Mutations at the interface of a minibinder and dynein light chain

The target was dynein light chain from Digenea: MLQESNQKEYLQSDMNGQMRRTVLELCGEAFRLFRVEKDIASYVREGMRTQYPGIWHCIVGEKFGSAVSYESNTFINFYFDRYGILLFKAG

The starting design was a minibinder of 64 residues: LILLLERVKDPNVKDEDDDWEYDYSLRLVDDDEETGKRYLHVWDVFRHKKTGEKKYKYRKKIIN

The predicted pose of the binder on its target:
Amino acid sequence: MLQESNQKEYLQSDMNGQMRRTVLELCGEAFRLFRVEKDIASYVREGMRTQYPGIWHCIVGEKFGSAVSYESNTFINFYFDRYGILLFKAG
Amino acid sequence: LILLLERVKDPNVKDEDDDWEYDYSLRLVDDDEETGKRYLHVWDVFRHKKTGEKKYKYRKKIIN
Repeated sequence: MLQESNQKEYLQSDMNGQMRRTVLELCGEAFRLFRVEKDIASYVREGMRTQYPGIWHCIVGEKFGSAVSYESNTFINFYFDRYGILLFKAG
Repeated sequence: LILLLERVKDPNVKDEDDDWEYDYSLRLVDDDEETGKRYLHVWDVFRHKKTGEKKYKYRKKIIN
């Protein structure tokens, strides 16, 4: 009676548990408030910068390739519905 | 670390109101090794009956 079909997407991260939860909560709020990918990315980036000082980068889009260098324990990349989300600290 | 985000149909989620129909939920389970707590992250996805626009509602729950 529960679910009939699944689509599974990966979330990749080297963040600790609290940092991952912060990101997911920021994403929850961002997708409630905004529709445009740039606004979502900006909201998440600023939320992270407020809690974890440093230079953060966030990309939100449906299809993109990426190759980035980042500080250890600050990387997260996942698909949320049709959106890819990449967030990391570098700088 | 690799975690799985799943699309599921939750029979307990109702339409939000006359204009927004429940479609599916996005579900993620994340274990915190430091605390032993297991977190369930859920985004309920609604679709506007006339426009097809999506709306997301986030909820979080400890499930261990």

The site comprised a target strand around Tyr10 to Ser13, a helical face bearing Arg20, Arg21, Leu24, Glu25 and Phe31, the following loop with Arg35, and a patch from Phe80 to Tyr83. The binder's first strand paired with the target strand, while its other strands presented side chains to the rest of the site. All structures and effects came from computation, and none was established by experiment.

Each variant was made from, and compared with, the working design, meaning the best obtained up to that point. Below, residues belong to the binder unless assigned to the target.

1. With Leu3Asn/Lys54Glu, the binder was predicted to bind far less readily. Leu3 had packed against target Leu11 and shared a backbone hydrogen bond with it, whereas Asn3 only grazed the strand, and Leu1 lost its pairing with target Ser13. Glu54 formed a salt bridge with target Arg82 but lay near the like charge of target Asp81, the lysine's former partner.

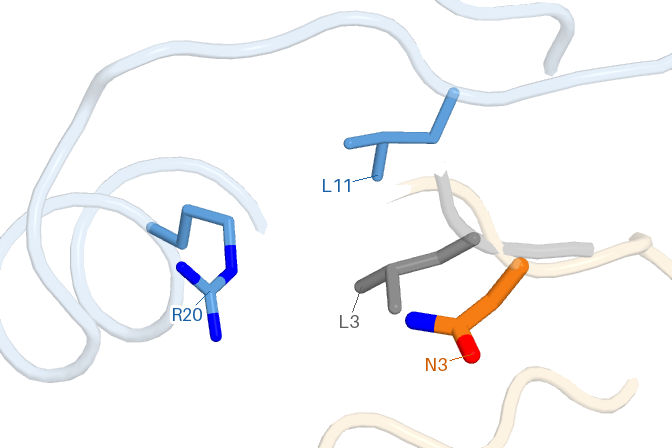
Leu3Asn near target Leu11 and Arg20, with the old side chain gray, the new one orange and target residues blue. These views use one predicted model apiece and draw its polar contacts as dashes; the text follows the consensus of the predictions, so the two can differ.

2. Variant Glu6Pro/Arg7Ser was computed to be affinity-lowering. The salt bridges from Glu6 to target Lys8 and from Arg7 to target Asp81 disappeared, as did a backbone bond to target Gln7, and neither replacement found a lasting partner. Proline, lacking an amide hydrogen, may also have disturbed the strand.

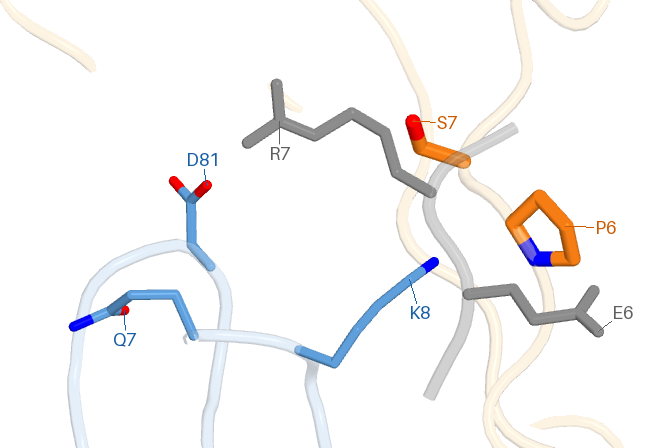
Glu6Pro/Arg7Ser with target Gln7, Lys8 and Asp81.

3. Predicted binding after Asp32Glu/Lys54Tyr/Tyr56Val was far worse than that of the working design. The complex could not be modelled reliably, so the new contacts were unknown. The mutations had replaced the salt-bridge partners of target Arg21 and Asp81, together with a tyrosine that lay against target Phe31 and Phe80.

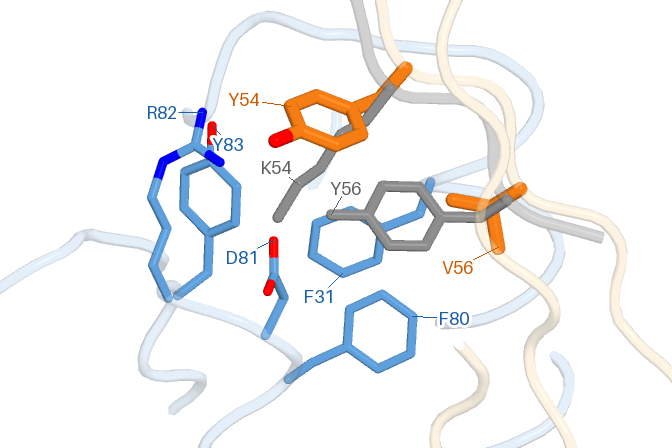
Lys54Tyr/Tyr56Val with target Phe31, Phe80, Asp81 and Arg82.

4. Given Ile2Val/Leu26His, the binder was expected to bind more readily, and this variant became the working design. Val2 rested on target Tyr10 as isoleucine had. His26 kept the leucine's packing against target Phe80 and Asp81 and added a hydrogen bond to the latter's backbone. A ring that can both pack and bond plausibly suited this partly polar patch, although the mutation was not tested alone. Arg7 also gained a salt bridge to target Glu9.

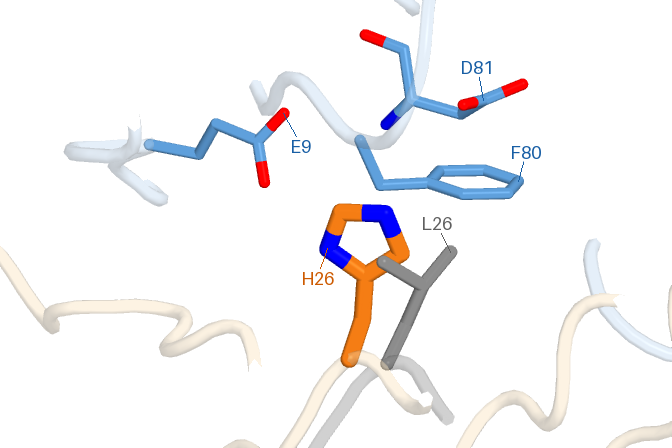
Leu26His with target Glu9, Phe80 and Asp81.

5. Variant Leu1Glu/Leu3Val/Arg7Asn was predicted to be strongly affinity-lowering. Positions 1, 3 and 5 lost their backbone hydrogen bonds to target Ser13, Leu11 and Glu9, and Asn7 touched target Ser5 in place of the arginine's salt bridge to target Glu9. The undoing of the strand pairing probably accounted for much of the loss.

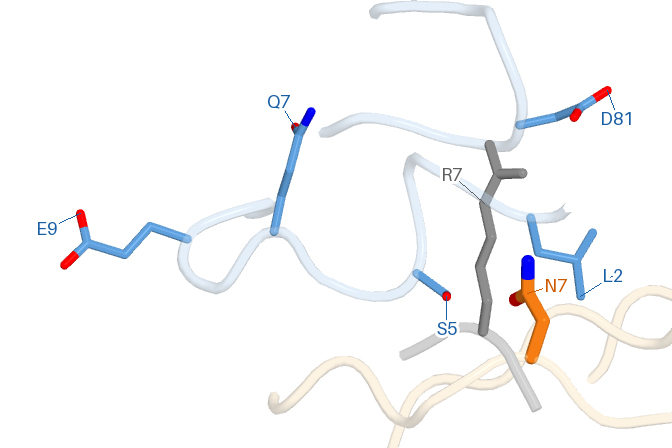
Arg7Asn with target Ser5, Gln7, Glu9 and Asp81.

6. Modelled binding after Leu5Val/Arg7His was worse than that of the working design. The shorter Val5 preserved the backbone bond to target Glu9 but no longer reached target Leu11. His7 offered target Glu9 a hydrogen bond instead of a salt bridge, as befits a mostly neutral side chain.

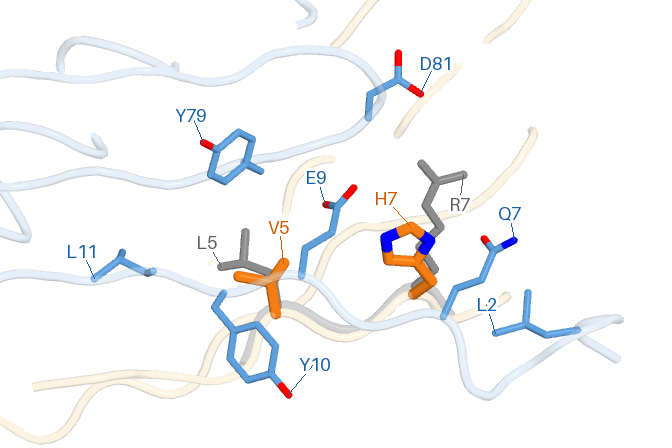
Leu5Val/Arg7His with target Glu9, Tyr10 and Leu11.

7. Carrying His26Asn/Tyr56Lys, the binder was predicted to engage the target far less readily. Asn26 gave up the histidine's packing and hydrogen bond. Lys56 formed a salt bridge with target Asp81 and still met target Phe80, but lacked the tyrosine's contacts with target Phe31 and Tyr83. The new ion pair apparently could not repay these losses.

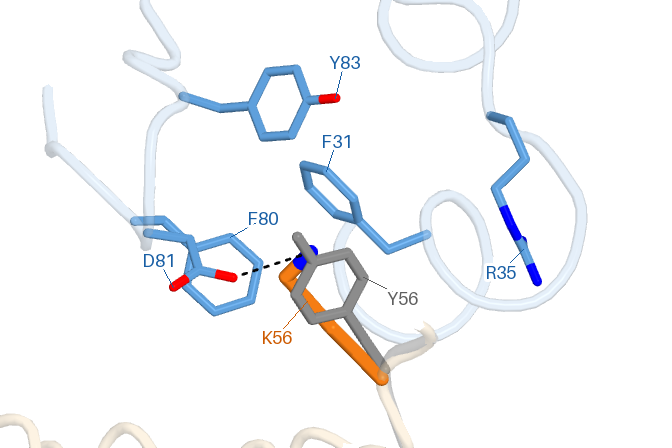
Tyr56Lys with target Phe31, Phe80, Asp81 and Tyr83.

8. Variant Leu1Met/Tyr39Arg lowered the computed affinity greatly. Met1 reproduced the leucine's contacts with target Ser13 and Arg20. Arg39 lay against target Arg21 as the tyrosine had, but brought a positive charge to it. Repulsion was the likelier cause, though a cost from methionine could not be excluded.

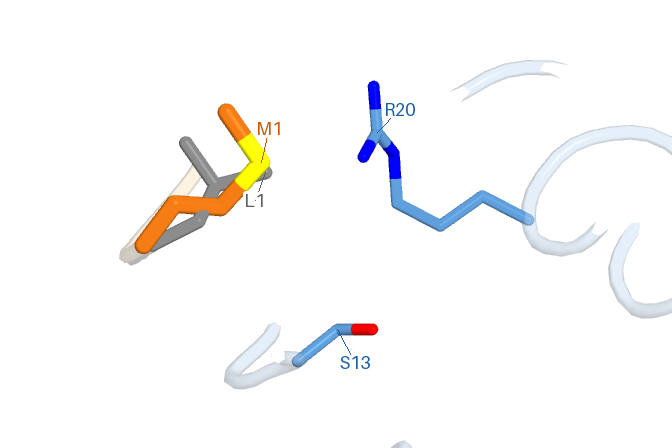
Leu1Met with target Ser13 and Arg20.

9. After Leu28Asn/Tyr39Arg, predicted binding fell far below that of the working design, and no dependable arrangement of the complex emerged. Leu28 had only brushed target Leu11 and Leu24. The recurrence of Arg39 was consistent with repulsion by target Arg21, but asparagine, a poor strand former, may have contributed.

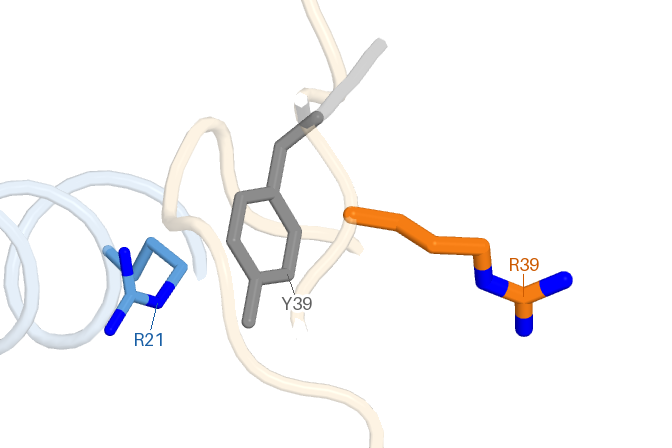
Tyr39Arg beside target Arg21, with the variant superimposed on the working design's pose.

10. With Val2Lys/Leu4Lys/Lys54Glu, the binder was predicted to bind more readily, and all three mutations passed into the working design. Lys2 maintained the packing on target Tyr10, which Lys4 largely relinquished. Position 54 exchanged a salt bridge with target Asp81 for one with target Arg82, and the His26 hydrogen bond moved from the backbone of target Asp81 to its side chain. No single mutation could be credited, but the presence of Glu54 here suggested that Leu3Asn had been the main liability in variant 1.

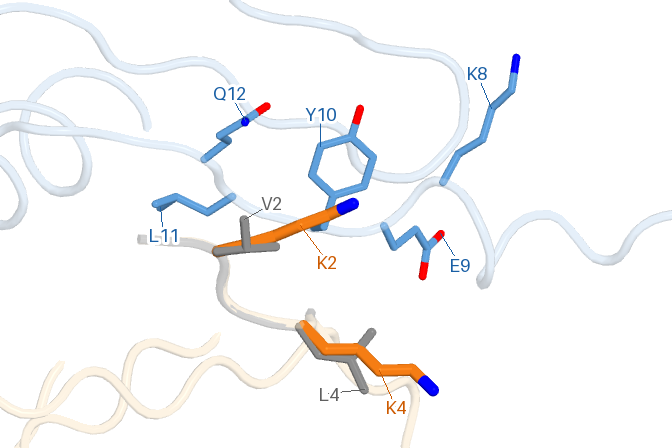
Val2Lys/Leu4Lys along target Lys8 to Gln12.

11. Variant Tyr56Arg/Tyr58Lys was modelled as strongly affinity-lowering. Arg56 still touched target Phe31, Phe80 and Tyr83, but bonded to the backbone of target Phe80 instead of to target Asp81. Lys58 gained a salt bridge with target Glu25 and lost contact with target Gly28. Flexible, charged chains probably covered this surface less well than flat rings.

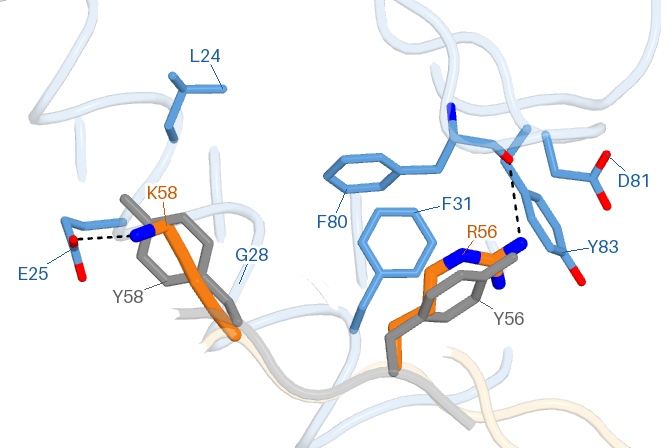
Tyr56Arg/Tyr58Lys with target Glu25, Gly28, Phe31, Phe80 and Asp81.

12. Expected binding after Leu5Trp/His26Leu/Glu53Asp was poorer than that of the working design. Trp5 added contact with target Phe78 and a hydrogen bond to the backbone of target Tyr79. Against this, Leu26 could not hydrogen-bond to target Asp81, and Asp53, one methylene shorter than glutamate, lost the salt bridge to target Arg35. Arg7 also parted from target Glu9.

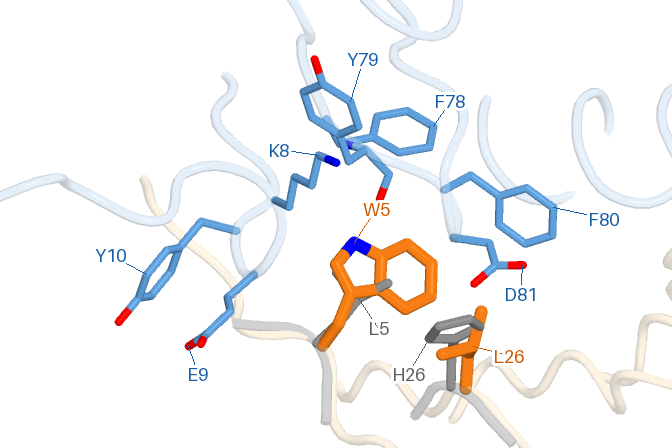
Leu5Trp/His26Leu with target Glu9, Tyr10 and Phe78 to Asp81.

13. Bearing Tyr24Lys/Val45Arg, the binder was predicted to bind about as before, and the working design was retained. Lys24 lost the tyrosine's hydrogen bond to target Asp81, while Arg45 formed a salt bridge with that residue, at the price of approaching target Arg82. Arg7 and His26 lost their own bonds to target Asp81, so the carboxylate seemed merely to have changed partners.

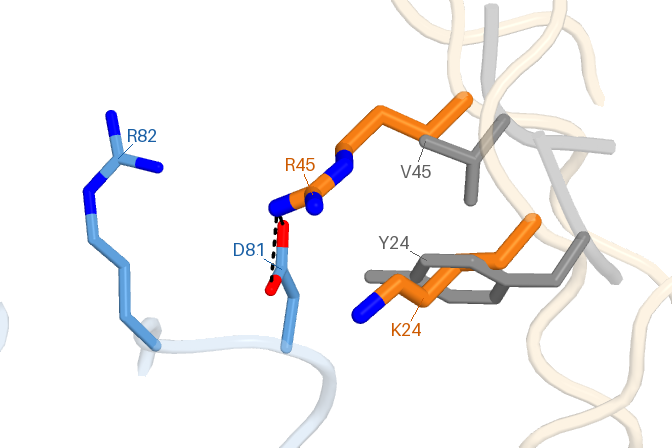
Tyr24Lys/Val45Arg with target Asp81 and Arg82.

14. Variant Leu1Met/Leu5Trp/Glu53Asp was computed to be affinity-lowering. Met1 kept the contacts of leucine, and Trp5 again reached target Phe78 and Tyr79. As in variant 12, the salt bridges from position 53 to target Arg35 and from Arg7 to target Glu9 were lost, which may have outweighed the added packing.

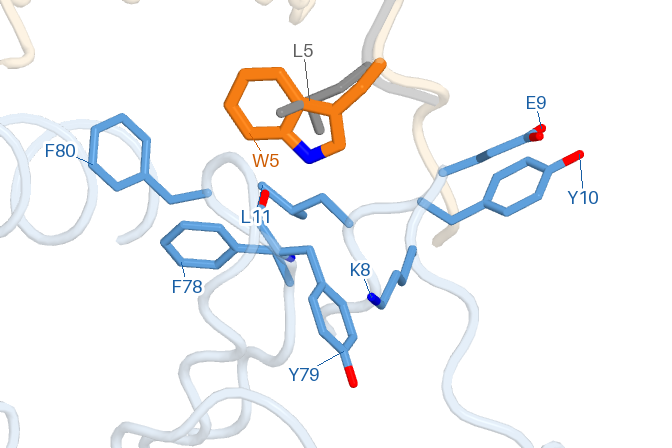
Leu5Trp with target Glu9, Tyr10, Phe78 and Tyr79.

15. Predicted binding after Arg7Ile/Tyr56Leu was much weaker than that of the working design. Ile7 still touched target Glu9 but could not replace the salt bridges to target Glu9 and Asp81. Leu56 lost the contacts with target Phe31 and Tyr83 and the hydrogen bond to target Asp81. Hydrophobicity alone seemed insufficient for this pair of positions.

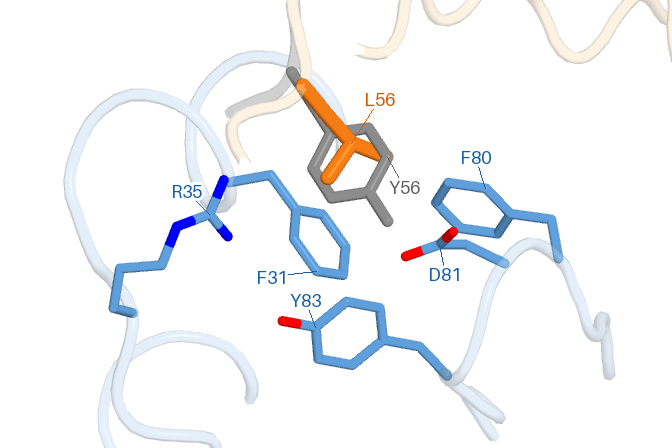
Tyr56Leu with target Phe31, Phe80, Asp81 and Tyr83.

16. With Glu34Phe/Tyr56Arg, the binder was expected to bind far less readily. Loop position 34 had scarcely met the target, and phenylalanine made no stable contact there. Arg56 paired with target Asp81, but left target Phe31 and Tyr83 and came near the positive target Arg82. The contacts thus pointed mainly to removal of the tyrosine.

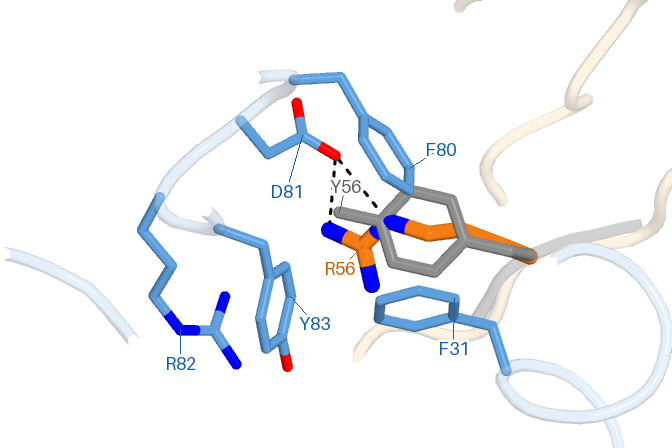
Tyr56Arg with target Phe31 and Phe80 to Tyr83.

17. Variant Leu1Met/His26Leu/Glu53Asp reduced the predicted affinity sharply. Met1 again behaved like leucine, Leu26 lacked the hydrogen bond to target Asp81, and Asp53 hardly reached target Arg35. Arg7 also separated from target Glu9. The decline exceeded those of variants 12 and 14, perhaps because Trp5 had partly compensated in both.

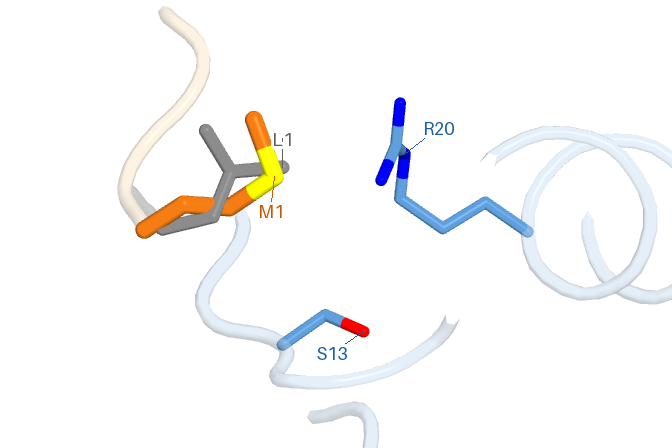
Leu1Met beside target Ser13 and Arg20.

18. Computed binding after Leu1Glu/Arg7Gln was far worse than that of the working design, and the binder could not be placed with confidence. Leu1 had paired with target Ser13 and lain against target Arg20, while Arg7 had bridged target Glu9 and Asp81. As in variant 5, altering both ends of the paired segment may have released it.

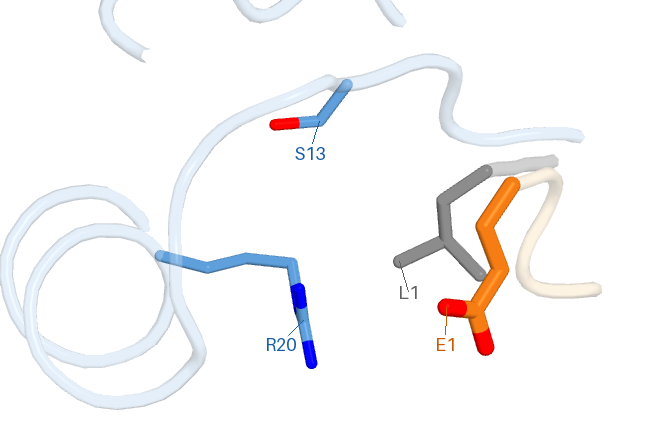
Leu1Glu with target Ser13 and Arg20.

19. Given Tyr39Gln/Glu53Thr, the binder was predicted to bind much less readily. Gln39 and Thr53 still touched target Arg21 and Arg35, respectively, but the salt bridge to the latter was gone, as was that from Arg7 to target Glu9. Aromatic rings and carboxylates both complement arginine, and neutral polar groups were probably poor substitutes.

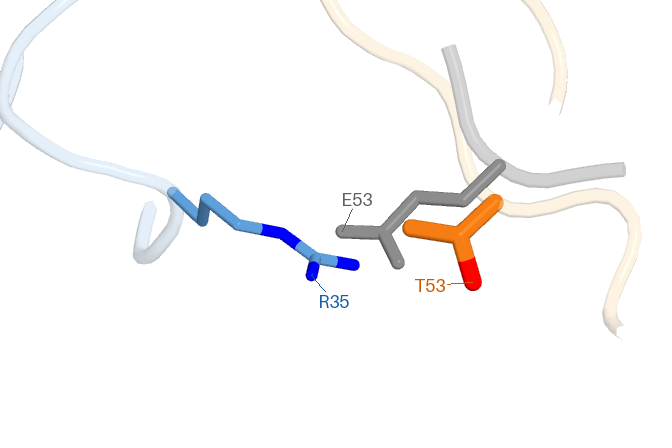
Glu53Thr with target Arg35.

The best design overall was variant 10, whose predicted binding was far better than that of the start. Its net mutations were Ile2Lys/Leu4Lys/Leu26His/Lys54Glu, giving the sequence: LKLKLERVKDPNVKDEDDDWEYDYSHRLVDDDEETGKRYLHVWDVFRHKKTGEEKYKYRKKIIN

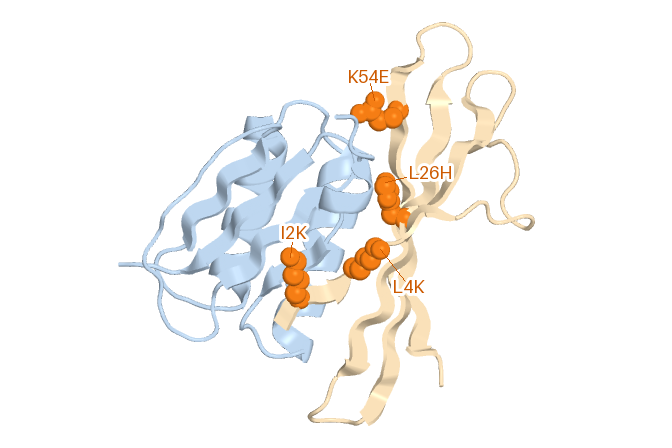
The final complex, with the target pale blue, the binder pale orange and side chains that differ from the start as orange spheres.

The predictions favored a binder that paired with the target strand through Leu1, Leu3 and Leu5, while positions 2 and 4 tolerated lysine. They favored side chains able to both pack and hydrogen-bond around target Phe80 and Asp81, namely His26 and Tyr56, with the tyrosine also reaching target Phe31 and Tyr83. Along the target helix, the preferred design retained the rings of Tyr39 and Tyr58. Its charges were complementary and long enough to reach: Arg7 to target Glu9 and Asp81, Glu53 to target Arg35, and Glu54 to target Arg82.

The predictions disfavored disrupting the strand pairing, removing the charge at position 7, putting aliphatic or basic residues at 56, shortening Glu53, and placing arginine at 39 beside target Arg21. A new salt bridge did not rescue variants that had lost Tyr56. Because every variant combined mutations, these preferences for individual positions remained inferences.